Client: The target is signal recognition particle 9 kDa protein from Heterotrichida.

Target sequence: MVKFRDWDEFSIKGWELATNNPESTRWLLKWNSHRGEFKVKVTSAKQTYTYSLSNFEAEFNKVKQFSLTMTRLLSHSEESKKTKKKQRSRQ

Starting antibody Fv: VH: QVQLVQSGAEVKKPGSSVKVSCKASGYISNKVIFNWVRQAPGQGLEWMGEIYWKNLNPYYNEKFKAKATITADKSTSTAYMELSSLRSEDTAVYYCARTSDDDGDIIAYWGQGTTVTVSS VL: DIQMTQSPSSLSASVGDRVTITCRASQDIFDELNWYQQKPGKAPKLLIYYASILQSGVPSRFSGSGSGTDFTFTISSLQPEDIATYFCQQQLTELLTFGGGTKVEIK

Computed backbone of the complex, before any changes:
């Protein structure tokens, strides 16, 4: 697993995984509302990339654009199961 | 080295309460999560809830929300779990466990456990 | 709720044997799975996190693999001190759940 401190590096690597392995790449926005912690994770067979958001509201637009790009890159996979989004509403 | 030392074994009557303590050694980062896990005799592990060290907000497994109260005291580096209205089914070993310094999702260190026996 | 199904529930093997334990999640949990060792009368100890990463200080004979719903834990050469119950645990959701455990004994 590789943790990125820079969003642009993370997103480029995540898009490379999706482009090269569209049928095996999955991604996740994991958040914990009671901790205020958010992570974006992209995984394929042997490789996992992660990025931790420092402020979801400030970073929302780039996460949204990342989501749209990933959806486009993965939409052609016939063996891709729906990626289960893990969203935990707390409070 | 991370060490978690729990309070000693307790024998309690039905209907009473018990408060288990878990003292952590050394510095505790604000990103740390303390967890409580129970293990009934001969059974597996069951997650009960957590407390986030930064803001001391607990979060519970719904199964245990009416039974357990999780708190902490930063000045003594101690997490607590109180069990109320004890019944024989609450007989178990209760573990505190904390997450790693690097990742708040990974439970990495465990206390020695506190045996609570509820008998009439 | 995510159920974790472990198999086998128990096994017996000789010193030096390769031991394999499986864990199946009721839904895709990505790599959000950890493995713990619990020796008799002791607290659990973290061995493997994120399915495959060895915790510091854990012997290299322990390994893990898998992603999605199917996960494997392996002891490459069983040692006498490996007598324990092994648990998988998922951390994808805020409600953490454990597998039922696999008791490993020496013949």
């Amino acid at each position: 697993m590789v943790k990125f401190r820079d969003w642009d590096e993370f997103s480029i690597k995540g898009w490379e995984l999706a482009t090269n392995n569209p049928e095996s790449t999955r991604w996740l926005l994991k958040w914990n509302s009671h901790r205020g912690e958010f992570k974006v994770k992209v995984t394929s067979a042997k490789q996992t990339y992660t990025y931790s958001l420092s402020n979801f509201e400030a970073e929302f637009n780039k996460v949204k654009q990342f989501s749209l790009t990933m959806t486009r890159l993965l939409s052609h996979s016939e063996e891709s199961k729906k990626t289960k989004k893990k969203q935990r509403s707390r409070q | 080295q991370v060490q978690l030392v729990q309070s000693g074994a307790e024998v309690k009557k039905p209907g009473s309460s018990v408060k288990v303590s878990c003292k952590a050694s050394g510095y505790i980062s604000n990103k740390v999560i303390f967890n409580w896990v129970r293990q009934a005799p001969g059974q597996g592990l069951e997650w009960m809830g957590e407390i986030y060290w930064k803001n001391l907000n607990p979060y519970y497994n719904e199964k245990f929300k009416a039974k357990a109260t999780i708190t902490a005291d930063k000045s003594t580096s101690t997490a607590y779990m109180e069990l109320s209205s004890l019944r024989s089914e609450d007989t178990a070993v209760y573990y505190c466990a904390r997450t790693s310094d690097d990742d708040g999702d990974i439970i990495a260190y465990w206390g020695q456990g506190t045996t609570v026996t509820v008998s009439s | 709720d995510i159920q974790m199904t472990q198999s086998p529930s128990s096994l017996s093997a000789s010193v030096g044997d390769r031991v394999t334990i499986t864990c199946r999640a009721s839904q895709d949990i990505f790599d959000e799975l950890n493995w713990y060792q619990q020796k008799p009368g002791k607290a659990p100890k973290l061995l493997i996190y994120y399915a495959s990463i060895l915790q510091s200080g854990v012997p290299s004979r322990f390994s893990g693999s898998g992603s999605g719903t199917d996960f494997t834990f392996t002891i490459s050469s069983l040692q006498p001190e490996d007598i324990a119950t092994y648990f998988c645990q998922q951390q994808l959701t805020e409600l953490l759940t454990f597998g039922g455990g696999t008791k490993v004994e020496i013949k």

Consultant: Every structure and binding outcome here is a prediction, with no measurement behind it.

Client: Numbering each chain sequentially, the first variant is heavy Y52H + light F30L. Heavy Y52 rests on target R35 and hydrogen-bonds to E37, while light F30 lies against target R26, W27, L28 and T43. What happens?

Consultant: Predicted binding is weaker, so the parent sequence, the best so far, stays. The histidine keeps target R35 but loses the E37 bond, and the leucine loses W27. Heavy D102 gains a backbone hydrogen bond to target K3. Either mutation could be responsible.

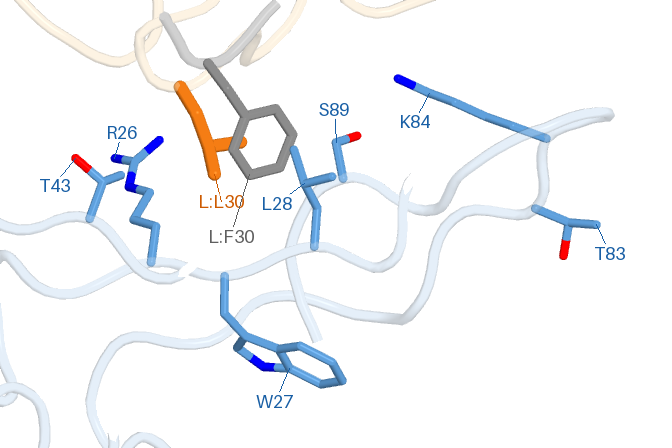
Light F30L, with the old side chain gray, the new one orange, and target residues including R26, W27, L28 and T43 blue. Dashes in these pictures mark polar contacts in a single prediction; some don't hold up in repeat predictions, and the text doesn't count them.

Client: What about heavy Y52W alone, at that same contact with target R35 and E37?

Consultant: Predicted binding is about the same. The pose shifts, and tryptophan lies against both residues without the hydrogen bond. Its broader ring may make up for the lost bond.

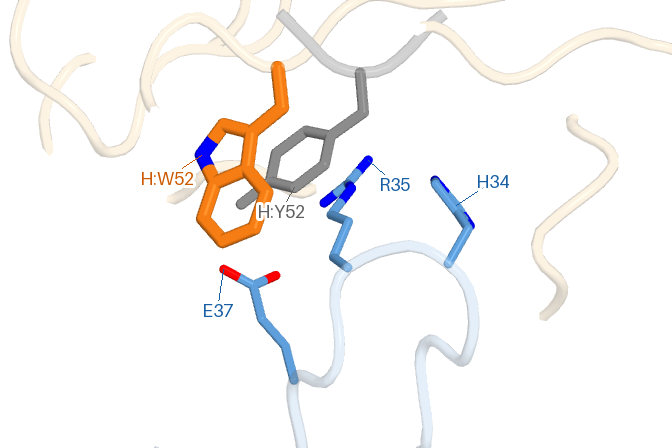
Heavy Y52W beside target H34, R35 and E37.

Client: Light I53 only grazes target M1. How does light I53H fare?

Consultant: It leaves predicted binding essentially unchanged. Histidine also just brushes M1, apparently adding little in this pose. Elsewhere, light F30 loses contact with target W27.

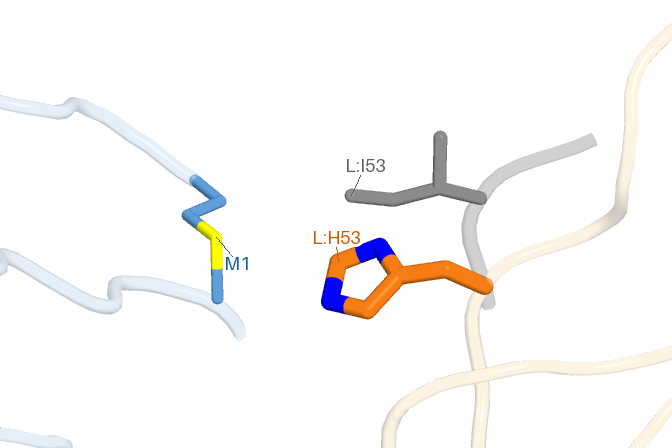
Light I53H near target M1.

Client: And heavy Y52W + light S52N? The tyrosine meets target R35 and E37, while the serine has no consistent partner.

Consultant: Predicted binding stays level. Tryptophan again covers R35 and E37 in a shifted pose, and asparagine finds no lasting contact. Hydrogen bonds appear from heavy D102 to target K3 and from light E94 to target H34, without evident benefit.

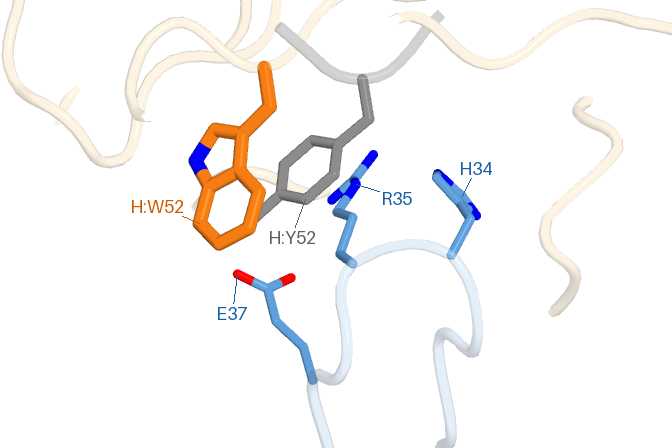
Heavy Y52W, one of the paired mutations, with target H34, R35 and E37.

Client: Heavy I33 sits against target R35. What does heavy I33R do?

Consultant: There is no real change in predicted binding. Arginine still touches R35, bringing two positive charges together. The acidic heavy E50 and D105 nearby may soften the repulsion.

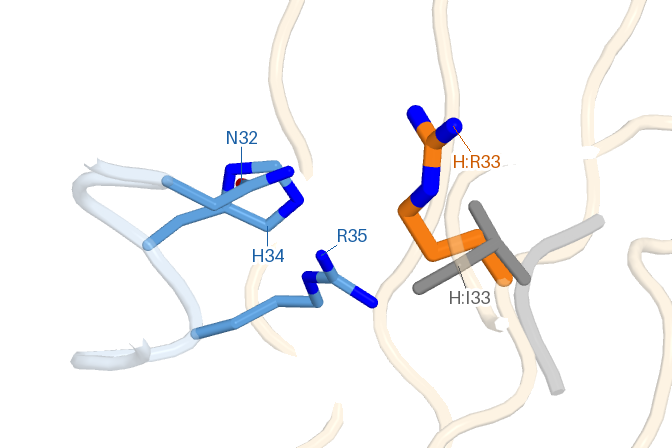
Heavy I33R with target N32, H34 and R35.

Client: Light L92 contacts target L28 and K86. What about light L92K?

Consultant: Predicted binding holds steady. Lysine keeps L28, probably through its hydrocarbon stem, and gives up K86. The backbone bond from heavy D102 to target K3 also appears.

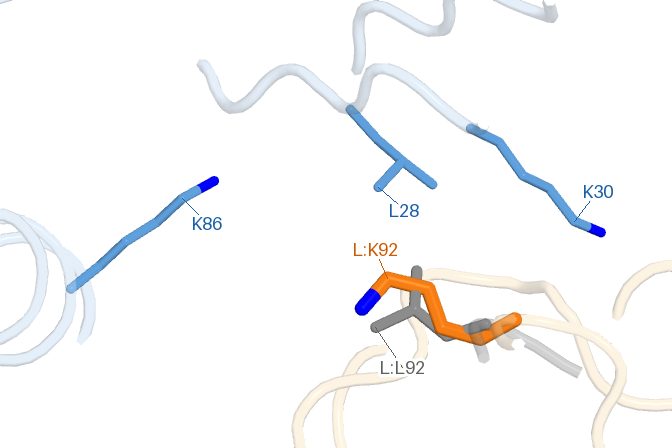
Light L92K with target L28, K30 and K86.

Client: And light L92D, replacing that same leucine beside target L28 and K86?

Consultant: Predicted binding is far weaker. No reliable pose emerges, so there are no contacts to explain it. One possibility is that short, charged aspartate lacks the nonpolar reach that leucine and lysine both offer L28.

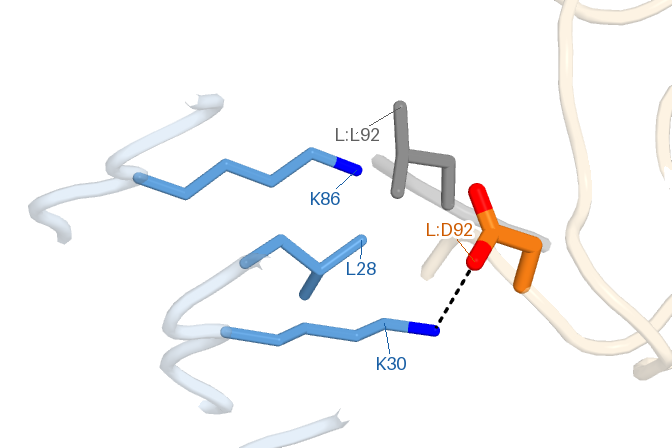
Light L92D with target L28, K30 and K86.

Client: Light F30V changes the ring that touches target R26, W27, L28 and T43. What follows?

Consultant: Predicted binding is stronger, and this variant becomes the parent sequence. Valine keeps only R26 and L28, and the pose shifts. Light D31 gains a hydrogen bond to target T43, and light Y50 meets target K41 and T48, although heavy D103 loses its salt bridge to target K3. The smaller side chain probably lets neighboring light residues settle against the target's strands.

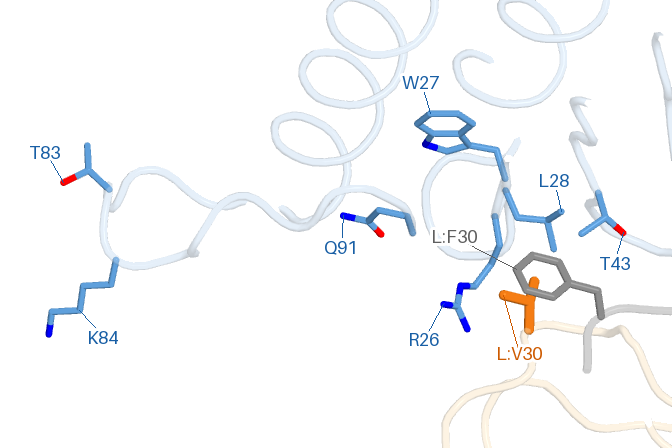
Light F30V with target residues including R26, W27, L28 and T43.

Client: In this parent sequence, light I53 skims target K46 and T48. What does light I53H do here?

Consultant: It strengthens predicted binding and is carried forward. Histidine rests against target M1 and hydrogen-bonds to T48, which an isoleucine side chain cannot do. The same mutation was neutral before light F30V, so the shifted pose seems to bring a partner within reach.

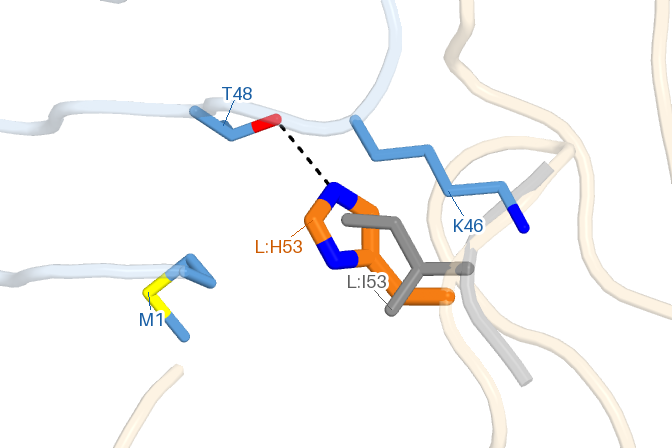
Light I53H with target M1, K46 and T48.

Client: Next is heavy I33D + light V30F. The isoleucine touches target R35, and the valine touches target R26 and L28.

Consultant: The pair gives weaker predicted binding and is dropped. Aspartate hydrogen-bonds to target H34 and forms a salt bridge with R35, but heavy E50 loses its own bridge to R35, suggesting that the acids compete. Phenylalanine reaches the same residues as valine. Other contacts rearrange too, and this variant cannot separate the two mutations.

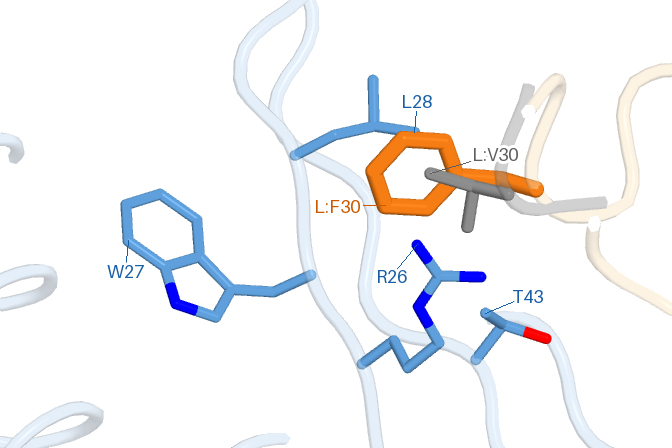
Light V30F, one of the paired mutations, with target R26, W27, L28 and T43.

Client: Heavy Y59 lies against target H34. How does heavy Y59V turn out?

Consultant: Predicted binding becomes much weaker. Valine still touches H34, and heavy Y52 now does too. However, heavy I33 loses its contact with target R35, heavy E50 its salt bridge to R35, and heavy Y52 its hydrogen bond to target E37. The aromatic ring may hold this helical patch in register with the heavy chain.

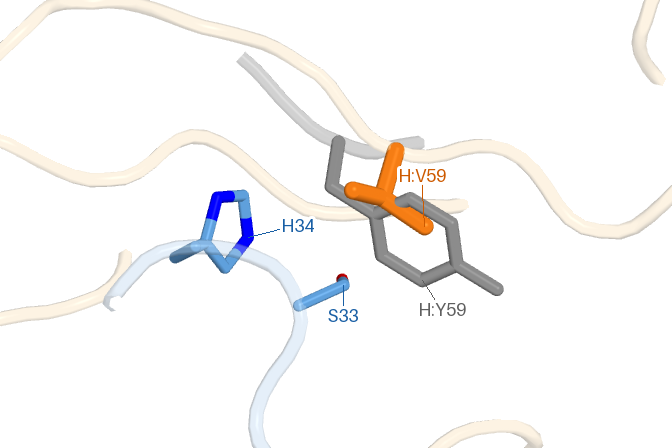
Heavy Y59V beside target S33 and H34.

Client: What about light V30N, where valine meets target R26 and L28?

Consultant: This variant is predicted to bind more weakly. Asparagine keeps L28 and hydrogen-bonds to the target W27 backbone, but loses R26. Among other changes, light H53 trades target M1 for a bond to the K46 backbone. The new bonds may not repay the cost of taking a polar amide out of water.

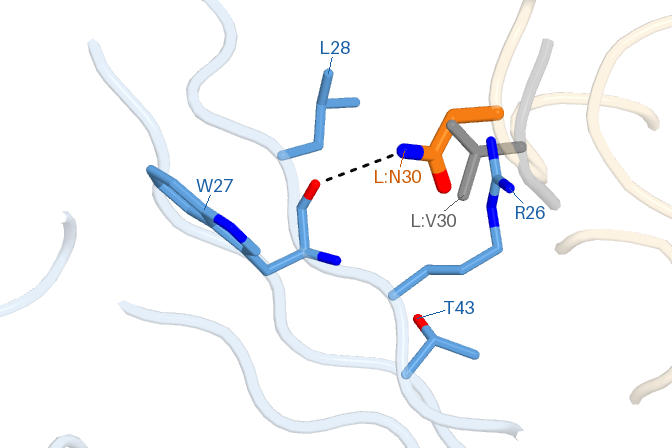
Light V30N with target R26, W27, L28 and T43.

Client: Heavy I33 leans on target R35, and light S52 now touches target K46. What comes of heavy I33A + light S52T?

Consultant: Stronger predicted binding, so both join the parent sequence. Alanine only brushes R35, and threonine grazes target A45 and K46. Meanwhile, light E32 gains packing against target K30, and light E94 hydrogen-bonds to the target H34 backbone. The benefit may come from better seating of those other residues, and neither mutation can be credited alone.

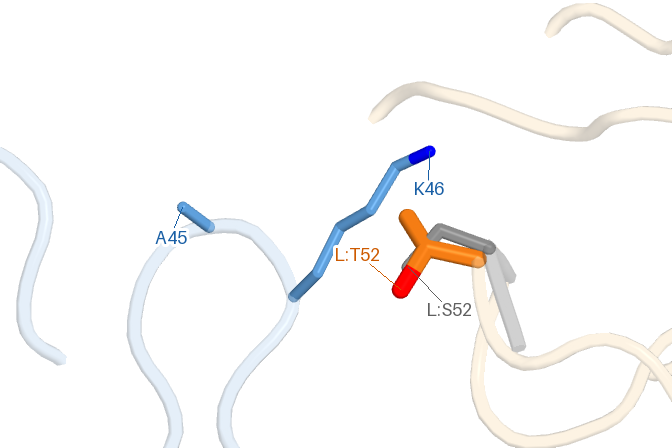
Light S52T near target A45 and K46.

Client: And light V30F by itself, with valine still against target R26 and L28?

Consultant: Predicted binding weakens, so valine stays. Phenylalanine touches the same two residues, but light D31 loses its hydrogen bond to target T43. That bond arrived with valine, which supports the idea that a bulky ring hinders its neighbor.

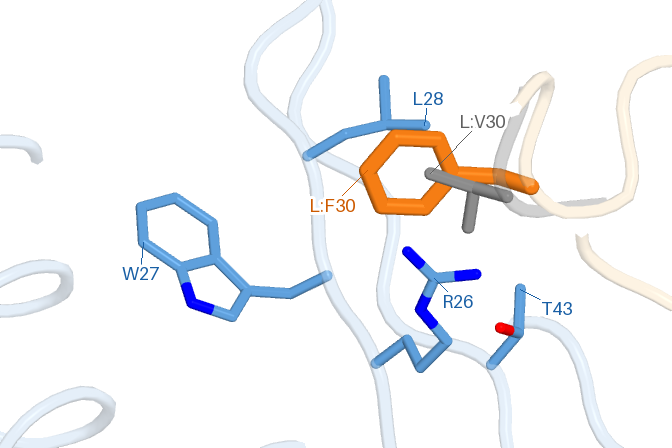
Light V30F with target R26, W27, L28 and T43.

Client: Light Q91 hydrogen-bonds through its backbone to target K30. What does light Q91W do?

Consultant: It makes predicted binding far weaker. The backbone bond survives, but heavy Y52 loses target E37, while heavy D105 loses its packing on target K30 and sits near the like-charged E37. Despite new hydrogen bonds elsewhere, the large ring seems to disturb how the heavy chain meets the target.

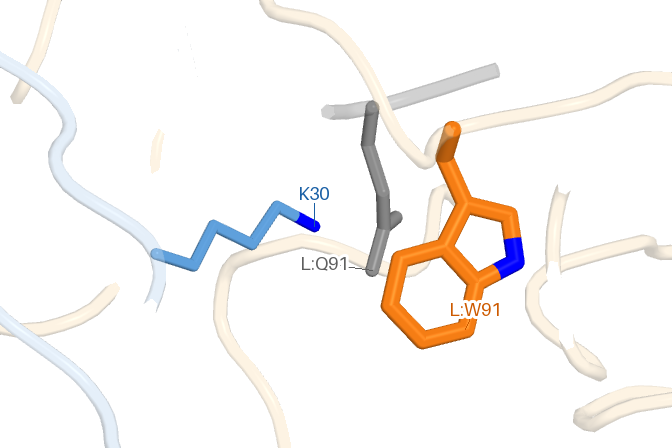
Light Q91W beside target K30.

Client: Heavy N55 makes only glancing contact with target H34 and R35. What about heavy N55L?

Consultant: Predicted binding is much the same, and the parent sequence is retained. Leucine settles against R35, heavy N57 bonds to the target H34 backbone, and light H53 touches target Q47. The contacts do not explain why these additions bring no gain.

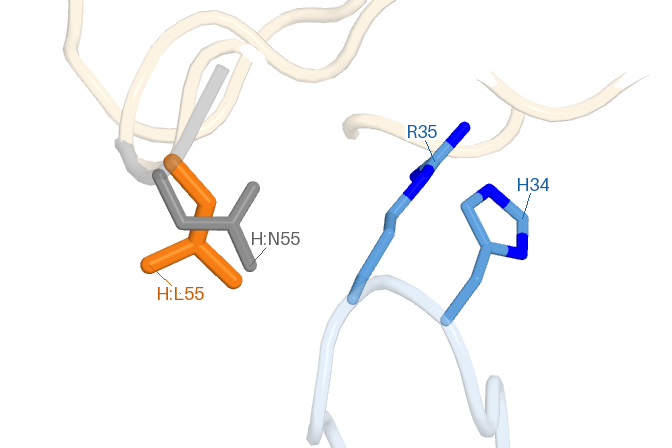
Heavy N55L with target H34 and R35.

Client: Which design is best overall?

Consultant: The one carrying heavy I33A + light F30V + light S52T + light I53H. Its predicted binding is far stronger than that of the start, and its interface is modelled with confidence.

Final sequence: VH: QVQLVQSGAEVKKPGSSVKVSCKASGYISNKVAFNWVRQAPGQGLEWMGEIYWKNLNPYYNEKFKAKATITADKSTSTAYMELSSLRSEDTAVYYCARTSDDDGDIIAYWGQGTTVTVSS VL: DIQMTQSPSSLSASVGDRVTITCRASQDIVDELNWYQQKPGKAPKLLIYYATHLQSGVPSRFSGSGSGTDFTFTISSLQPEDIATYFCQQQLTELLTFGGGTKVEIK

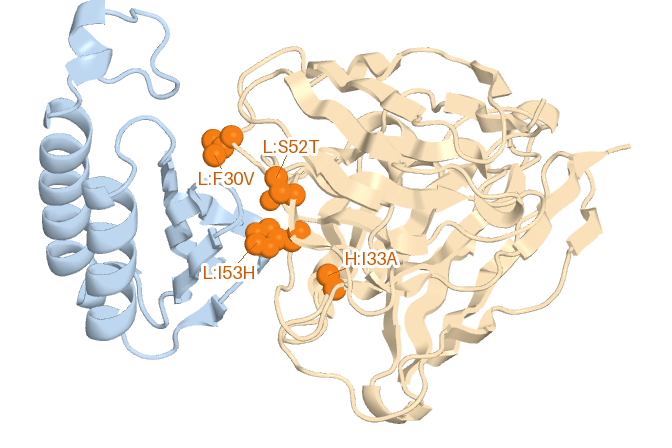
The final complex, with the target pale blue, the binder pale orange, and side chains that differ from the start as orange spheres.

Client: So what does this target want from a binder?

Consultant: The predictions favor acidic side chains facing its basic surface. Heavy E50 pairs with target R35, heavy D103 with target K39, and heavy D105 with target K30, R35 and K39. Light D28, D31 and E32 between them engage target R26, K41 and K30, while light E94 hydrogen-bonds to target S33 and H34. None of these acids is varied here, so their importance is inferred from contacts.

Around them, the predictions favor tyrosine at heavy 59 against target H34, and tyrosine or tryptophan at heavy 52 against target R35 and E37. They prefer compact, nonpolar valine at light 30 and, alongside it, histidine at light 53 to bond with target T48. Light 92 accepts leucine or lysine, both able to reach target L28. Alanine at heavy 33 and threonine at light 52 are supported only as a pair.

They disfavor phenylalanine or asparagine at light 30 and, most sharply, aspartate at light 92, tryptophan at light 91 and valine at heavy 59.